Scientist: What is the target?

Colleague: An antibiotic biosynthesis monooxygenase from Ktedonobacterales, possibly one domain of it. The site is a mostly helical surface mixing hydrophobic and polar side chains.

Scientist: The target sequence is: MIIVVFKHRPRAGVNLQEYDQFIKDLYLLGKQIPGFLSVSEYSAENGDRVAIEHFATMQALEQWRAFPEHIRMIQLGWERFYGSYTAQVCTTVSSVSWSVDSPVVKEEKG

The starting nanobody, numbered sequentially, is: DVQLQASGGGSVQAGGSLRLSCVASQNIEGMILVGWYRQVPGSQRERVALILSLGTFYAGSVEGRFTISRDNAKNSIYLQMNNLKPEDSAVYYCRALLDGSYWGQGTQVTVSS

Here is the predicted structure of the unmutated complex.
């Protein structure tokens, strides 16, 4: 399991509806990649955004990075949309989950 | 600068069919995505069907009933809408993404019960 923590902030003055569409398009393209498992998007009150991307393997992440349309979207982000970003590539050491709808703690390694 | 011209909207009874067309002012093969969105008054535009480099996307509510296609020689994108339902009533917009987002004018689809 490969996790990418993509923290990003819109460029000052950008139209936020256009920014949101840009991010939706980015991940619609990403979902075409075999092994792109999921993405969760979060917004902070200060305007920071975080996407948590899950890939089955490092190879899947490399396919996404090399995908021509992804590269074109990165360039569009540099030209029009991003104010700043960081991307951290991580592996899962362990996980714990719980839900009120199924109140059993689940633990998984790796 | 891409111009898009949509046509083919109209009124039909539930269960009927319509075919939407969108003509682009330039070659559509090089675009990141092309396709159709729709909007009901008071709501945001939603994706209906898109052509992407590795496949197609359909909204769950239209899958199996709508078919997107393109004719690169005519720079055209089509949406065949079968088994139409009243909830399909909306203004339909074609879109192309290249070096920015380009939208056609809307075409109204109205489905009566």
């Amino acid at each position: 399991m490969i996790i990418v923590v993509f923290k990003h902030r819109p460029r000052a003055g950008v139209n936020l509806q256009e920014y949101d569409q840009f991010i939706k398009d980015l991940y619609l393209l990403g979902k075409q990649i075999p092994g792109f498992l999921s993405v969760s998007e979060y917004s902070a009150e200060n305007g920071d955004r975080v996407a948590i991307e899950h890939f089955a393997t490092m190879q899947a992440l490399e396919q996404w990075r090399a995908f021509p349309e992804h590269i074109r979207m990165i360039q569009l982000g540099w030209e029009r949309f991003y104010g700043s970003y960081t991307a951290q590539v991580c592996t899962t050491v362990s996980s714990v989950s719980w839900s009120v709808d199924s109140p059993v703690v689940k633990e998984e390694k790796g | 600068d891409v111009q898009l011209q949509a046509s083919g909207g109209g009124s039909v009874q539930a269960g009927g069919s319509l075919r939407l067309s969108c003509v682009a002012s330039q070659n559509i093969e090089g675009m990141i995505l092309v396709g159709w969105y729709r909007q009901v008054p008071g709501s945001q535009r939603e994706r209906v069907a898109l052509i992407l480099s590795l496949g197609t996307f359909y909204a769950g509510s239209v899958e199996g009933r709508f078919t997107i296609s393109r004719d690169n020689a005519k720079n055209s994108i089509y949406l065949q809408m079968n088994n139409l339902k009243p909830e399909d009533s909306a203004v339909y917009y074609c879109r192309a993404l290249l070096d920015g987002s380009y939208w056609g004018q809307g075409t109204q689809v109205t489905v009566s019960s």

Colleague: All structures and binding effects here are computed, not measured. Replacements always refer to the binder, and their contact partners to the target.

Scientist: What about I32V+G100L? I32 in CDR1 nestles against target L29, E69 and R72, while G100 in CDR3 grazes R80.

Colleague: The pair is predicted to diminish binding sharply, leaving no reliable pose. Valine may underfill its spot, or leucine may strain the loop.

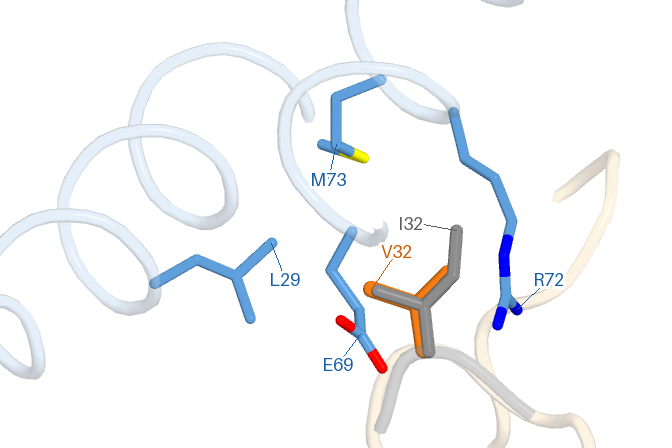
I32V beside target L29, E69, R72 and M73, with the old side chain gray, the new orange and the target blue. The close-ups each come from a single predicted structure, whose polar contacts are dashed; the description keeps to bonds found in a majority of the models.

Scientist: And M31E+L54H+D99W? M31 brushes R72, L54 in CDR2 touches F67 and Q32, and the backbones of L54 and D99 hydrogen-bond to Q32 and R80 respectively.

Colleague: This mutant underperforms badly in silico. Without a dependable pose, the cause stays unclear.

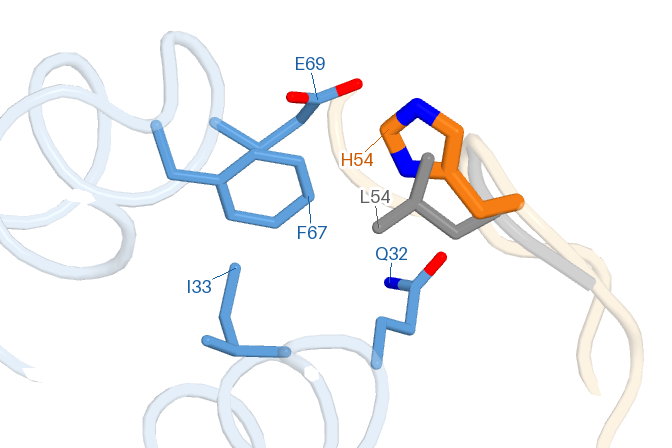
L54H near target Q32, I33, F67 and E69.

Scientist: G30D+F57V? G30's backbone bonds to R72, and F57 in CDR2 rests on L28.

Colleague: It is predicted to boost binding and becomes the working design. D30 keeps the bond, V57 only skims L28, framework Y37 gains a hydrogen bond to Q21, and binder S53 meets E69. Aspartate might complement the positive R72, though no salt bridge appears.

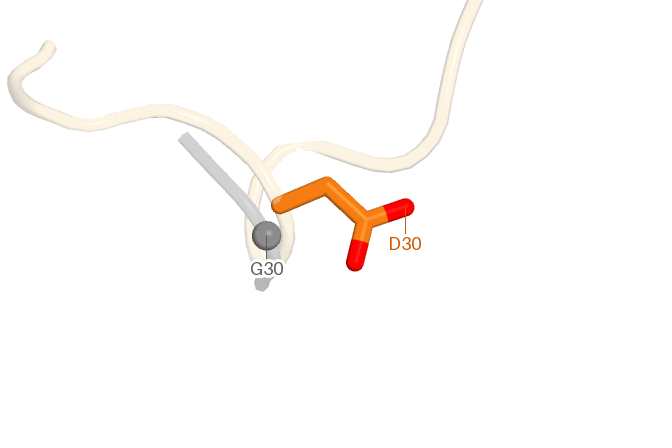
G30D, with no target residue near enough to draw.

Scientist: L52G+S53F+R95T+L97I? In CDR2, L52 contacts L28 and Q32, and S53 contacts E69. In CDR3, R95 touches Q21 and salt-bridges D25, while L97 lies against D25 and M73.

Colleague: Predicted binding diminishes steeply, and no credible pose emerges. Removing a leucine side chain and a salt bridge together may cost too much.

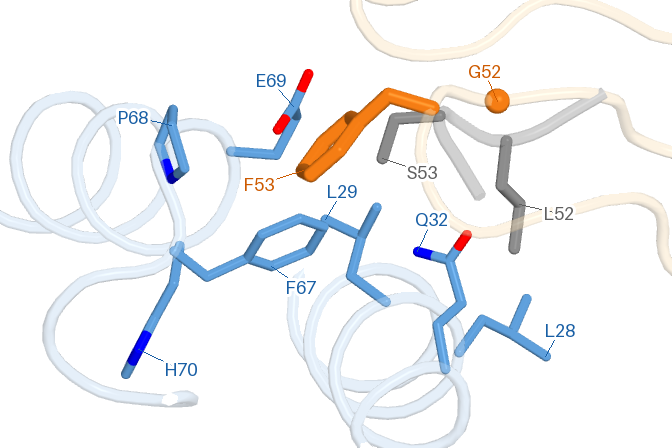
S53F and L52G laid onto the earlier pose, near target L28, L29, Q32, F67 and E69.

Scientist: E29F+V34I+L54D? The two CDR1 residues lack steady contacts, whereas L54 touches Q32 and F67.

Colleague: It underperforms in silico. F29 and I34 make no steady contact either. D54 holds Q32 but loses F67, a poor partner for a charge. The Y37–Q21 and G55–Q32 bonds also go.

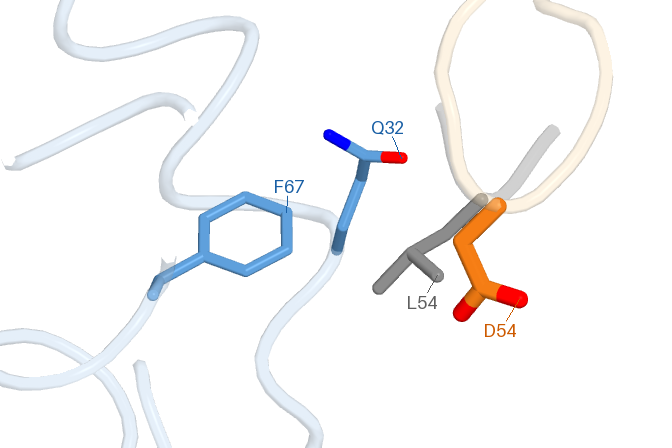
L54D beside target Q32 and F67.

Scientist: L52W+D99T+S101E? L52 sits on L28 and Q32, D99 bonds to R80, and S101 in CDR3 has no stable partner.

Colleague: A large drop in binding is predicted. W52 reaches L29, Q32, F67 and E69, but binder L54 loses its Q32 bond. T99 retains R80. E101 touches Q21 and bonds to E18, yet brings two negative charges together. Crowding and repulsion are both plausible.

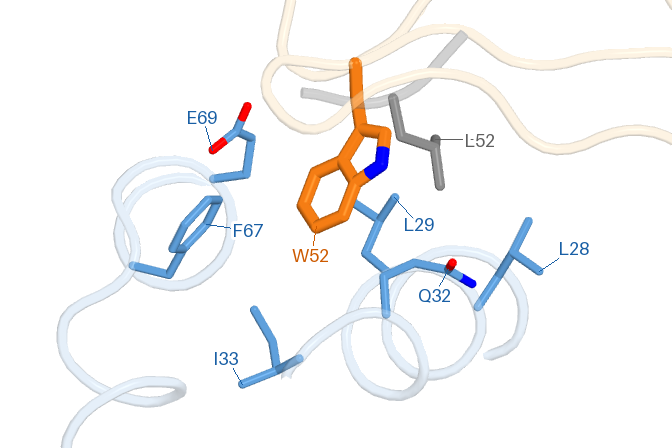
L52W among target L28, L29, Q32, F67 and E69.

Scientist: I28V+V34I+S53G+G55K? The first two have no steady contact, S53 touches E69, and G55's backbone bonds to Q32.

Colleague: This outperforms in silico, so all four carry forward. V28 and I34 remain uninvolved, G53 makes only glancing contacts, and K55 leans on Q32. Binder L52 now reaches L29 and bonds to Q32 through its backbone, suggesting that CDR2 settles differently.

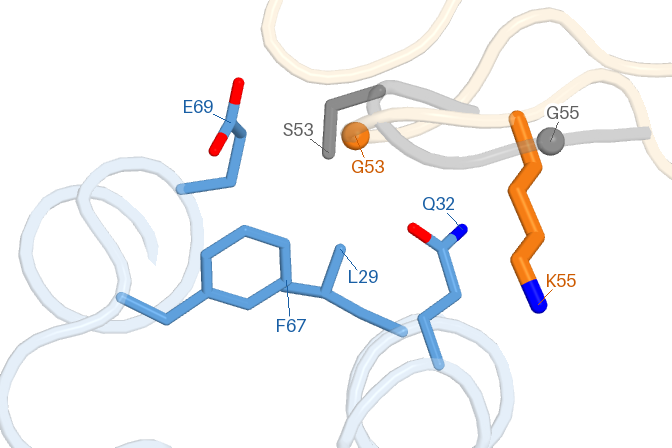
S53G and G55K near target L29, Q32, F67 and E69.

Scientist: L52F+S101R? L52 covers L28 and L29 and bonds to Q32, while S101 now hydrogen-bonds to E18.

Colleague: They are predicted to diminish binding greatly. F52 keeps both leucines but loses the bond. R101 touches E18 without a salt bridge, and binder W103 loses its E18 bond. Opposite charges alone seem insufficient.

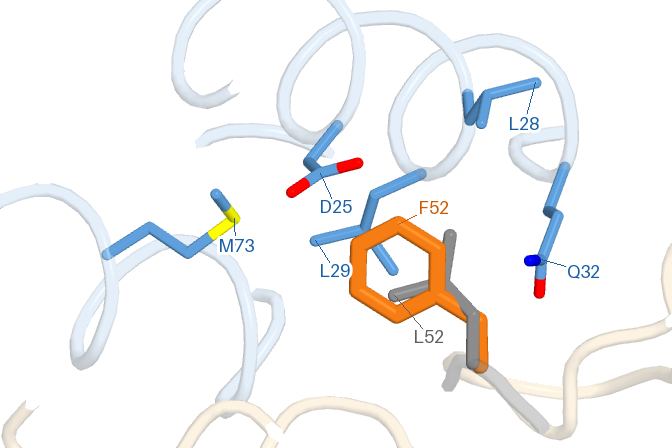
L52F near target D25, L28, L29, Q32 and M73.

Scientist: L52P+L97R+S101R? L52 and S101 start with those same contacts, and L97 currently rests on L76.

Colleague: The mutant underperforms severely in silico, with no trustworthy pose. Proline may distort CDR2, and arginine probably suits the hydrophobic neighbors of position 97 poorly.

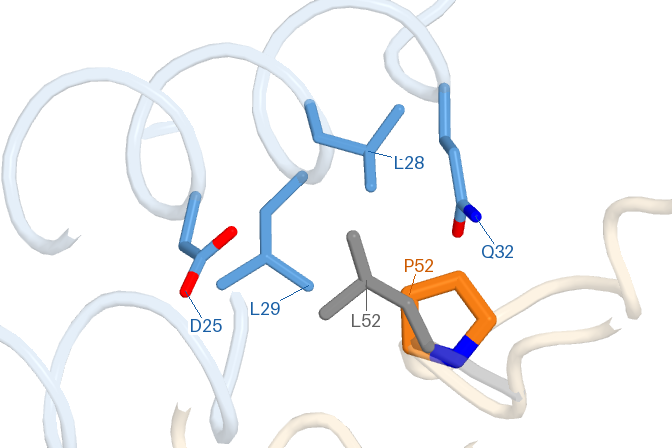
L52P near target D25, L28, L29 and Q32.

Scientist: L33N+K55H? L33 in CDR1 lies against D25, and K55 against Q32.

Colleague: Modelled binding diminishes heavily, and the pose is uncertain. Asparagine may forfeit hydrophobic packing, though histidine could contribute.

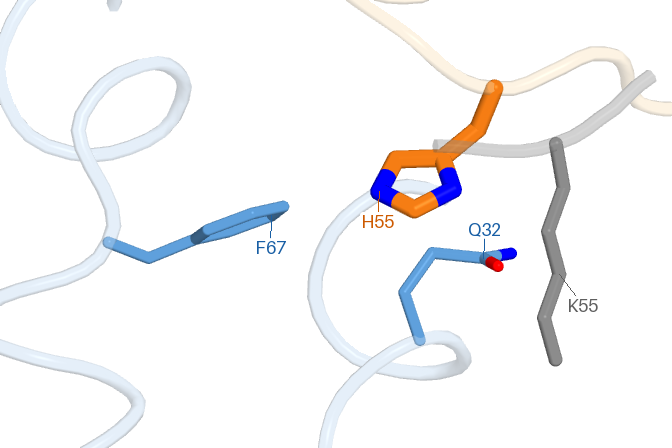
K55H beside target Q32 and F67.

Scientist: L54D+S101T? L54 bonds to Q32 and touches F67, and S101 bonds to E18.

Colleague: It underperforms the working design in silico. D54 has no steady partner, T101 just brushes E18, and the Y37–Q21 and L52–Q32 bonds disappear. Looser contact at both ends of the site may explain it.

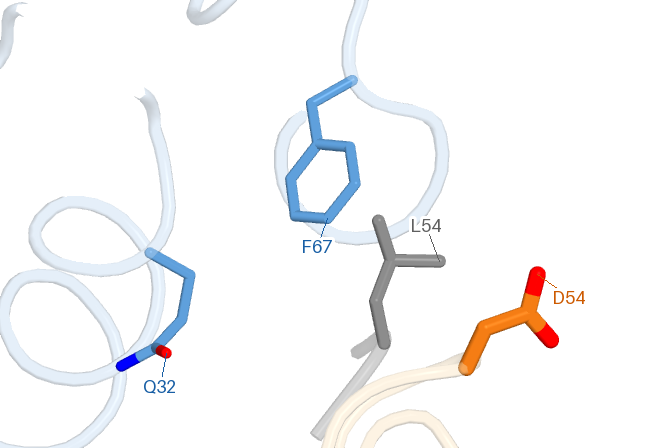
L54D near target Q32 and F67.

Scientist: V57F+D99Q? V57 touches L28, and D99's backbone bonds to R80.

Colleague: Together they are predicted to diminish binding. F57 adds contact with Q32 and Q99 keeps the bond, so the contacts don't explain the loss.

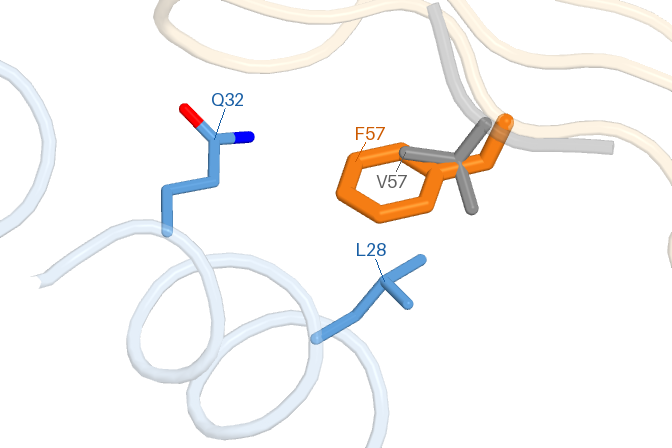
V57F beside target L28 and Q32.

Scientist: G53S+R95Y+S101Q? G53 skims L29, Q32, F67 and E69, R95 touches Q21 and salt-bridges D25, and S101 bonds to E18.

Colleague: These are predicted to boost binding, giving a new working design. S53 bonds to Q32 through backbone and side chain, and touches E69. Y95 lies across Q21 and D25, hydrogen-bonding to the latter. Q101 bonds to E18's backbone and packs against E18 and Q21. Combining snug packing with hydrogen bonds probably helps.

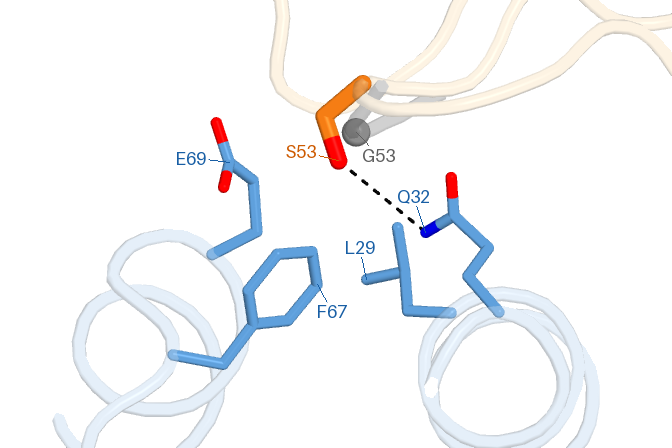
G53S near target L29, Q32, F67 and E69.

Scientist: S53G+L54D? Both residues bond to Q32, with S53 also touching E69 and L54 touching F67.

Colleague: Predicted binding is essentially unchanged, and the working design stays. G53 grazes E69 and D54 disengages, while binder L52 gains L29 and L97 gains L76. That packing may compensate for the lost bonds.

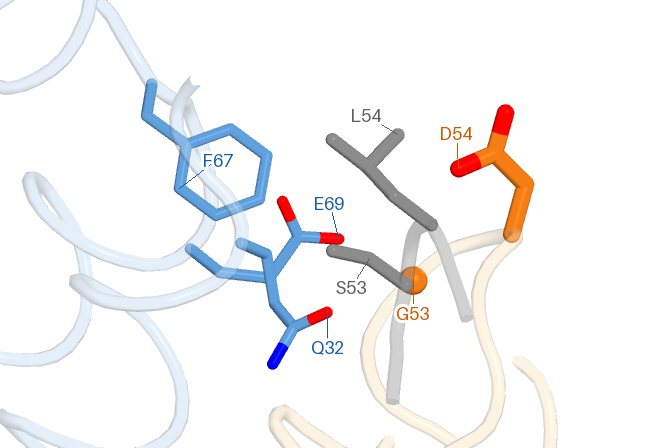
S53G and L54D near target Q32, F67 and E69.

Scientist: K55P+L97V? K55 touches Q32 and bonds to it through the backbone, and L97 contacts D25 and M73.

Colleague: In silico, it underperforms by a wide margin. Both new residues barely reach the target, and binder S53 loses its Q32 bonds. Proline lacks a backbone NH and may reshape CDR2, while valine is probably too short.

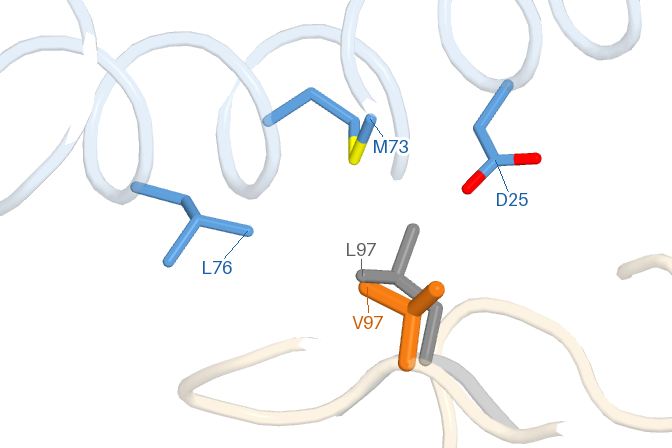
L97V near target D25, M73 and L76.

Scientist: Y95R+Q101T? Y95 bonds to D25, Q101 bonds to E18, and both touch Q21.

Colleague: This is predicted to diminish binding. R95 restores the salt bridge, but T101 has no steady contact. The tyrosine and glutamine pair seems to cover this polar patch better, though their shares can't be separated.

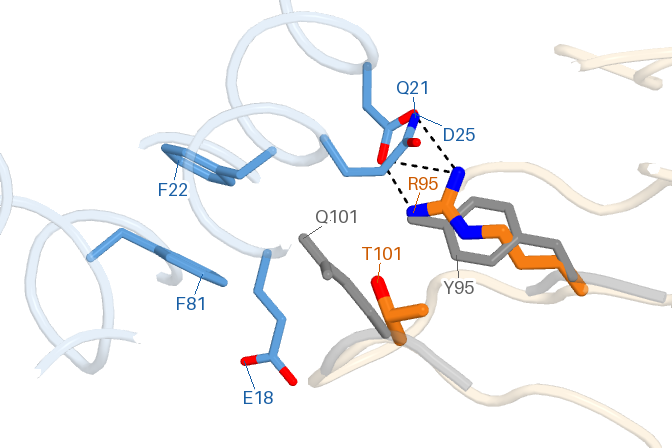
Y95R and Q101T near target E18, Q21, F22, D25 and F81.

Scientist: L33I+S53G+Y95R+Q101T? L33 touches D25 and L29, S53 engages Q32 and E69, and Y95 and Q101 hold the patch just described.

Colleague: It underperforms drastically in silico. I33 loses L29, as does binder I32, and G53 only skims E69. R95 salt-bridges D25 and T101 touches E18. Since S53G was tolerated alongside L54D, isoleucine's different branching may account for the deeper loss.

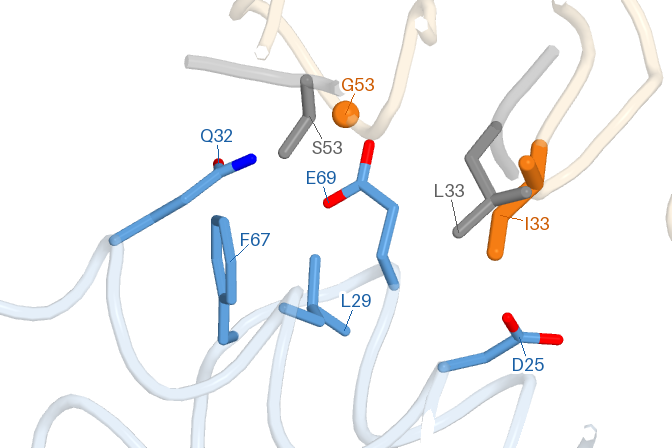
S53G and L33I near target D25, L29, Q32, F67 and E69.

Scientist: I32V+L97F+D99P? I32 contacts L29, E69, R72 and M73, L97 contacts D25 and M73, and D99 bonds to R80.

Colleague: The set is predicted to diminish binding substantially. V32 loses R72 and M73, F97 trades D25 for L76, and P99 touches R72 instead of bonding to R80. The D30–R72 bond goes too. Both loops probably fit less closely.

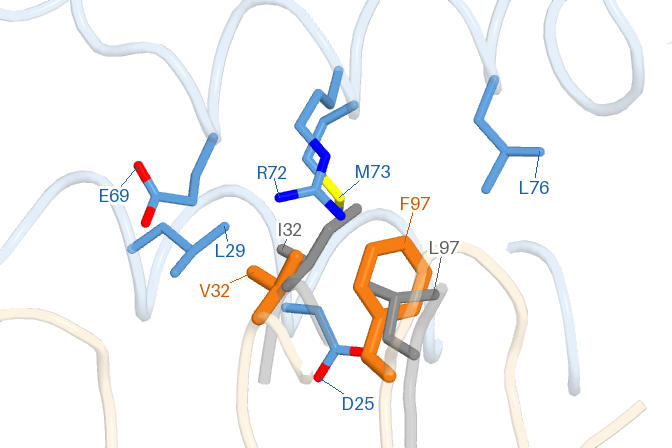
I32V and L97F near target D25, L29, E69, R72, M73 and L76.

Scientist: L50F+L52K+S53N? L50 in CDR2 brushes L28, L52 rests on L28 and Q32, and S53 engages Q32 and E69.

Colleague: This mutant underperforms markedly in silico and finds no convincing pose. Lysine beside the target's leucines could mean burying a charge.

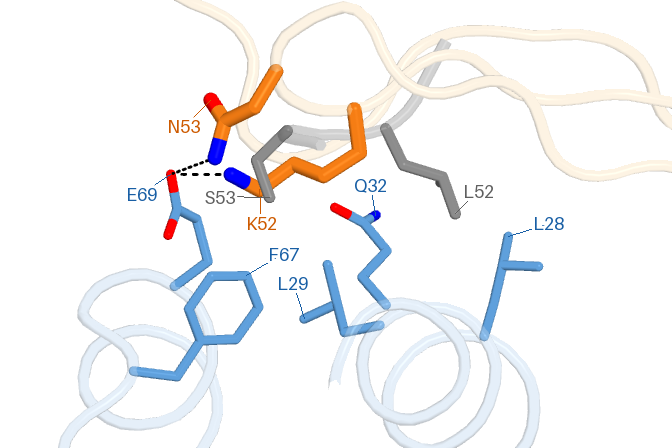
L52K and S53N near target L28, L29, Q32, F67 and E69.

Scientist: Which design comes out best?

Colleague: The one carrying I28V+G30D+V34I+G55K+F57V+R95Y+S101Q, with position 53 back at serine. It far outperforms the start in silico, with a confidently modelled interface.

Its sequence is: DVQLQASGGGSVQAGGSLRLSCVASQNVEDMILIGWYRQVPGSQRERVALILSLKTVYAGSVEGRFTISRDNAKNSIYLQMNNLKPEDSAVYYCYALLDGQYWGQGTQVTVSS

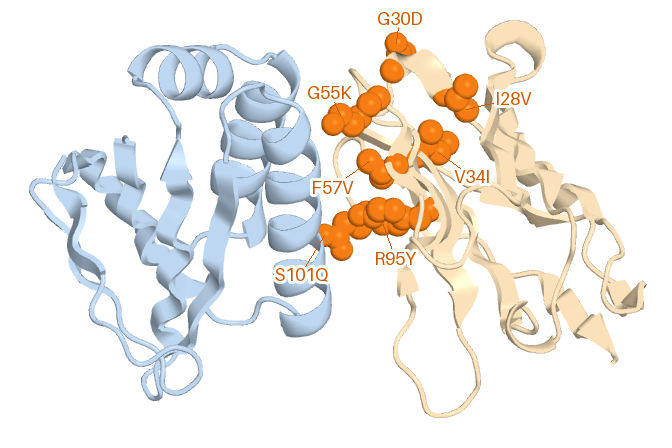
The final complex, target pale blue and binder pale orange, with changed side chains as orange spheres.

Scientist: So what does this target want?

Colleague: The predictions favor well-fitted aliphatic side chains, binder I32, L33, L52 and L97, over target D25, L28, L29 and M73. Every mutant altering one fares far worse, although always alongside other replacements.

Around them, the predictions favor neutral hydrogen-bonding side chains, binder Y37, Y95 and Q101, facing target E18, Q21 and D25. Binder positions 30 and 99 hold target R72 and R80 through the backbone. Binder S53, L54 and K55 engage target Q32, though 53 and 54 allow some latitude.

Avoid resizing or charging the aliphatic core, placing proline in the contact loops, or putting a charge at binder position 101. Extra contacts or a salt bridge alone do not ensure better predicted binding.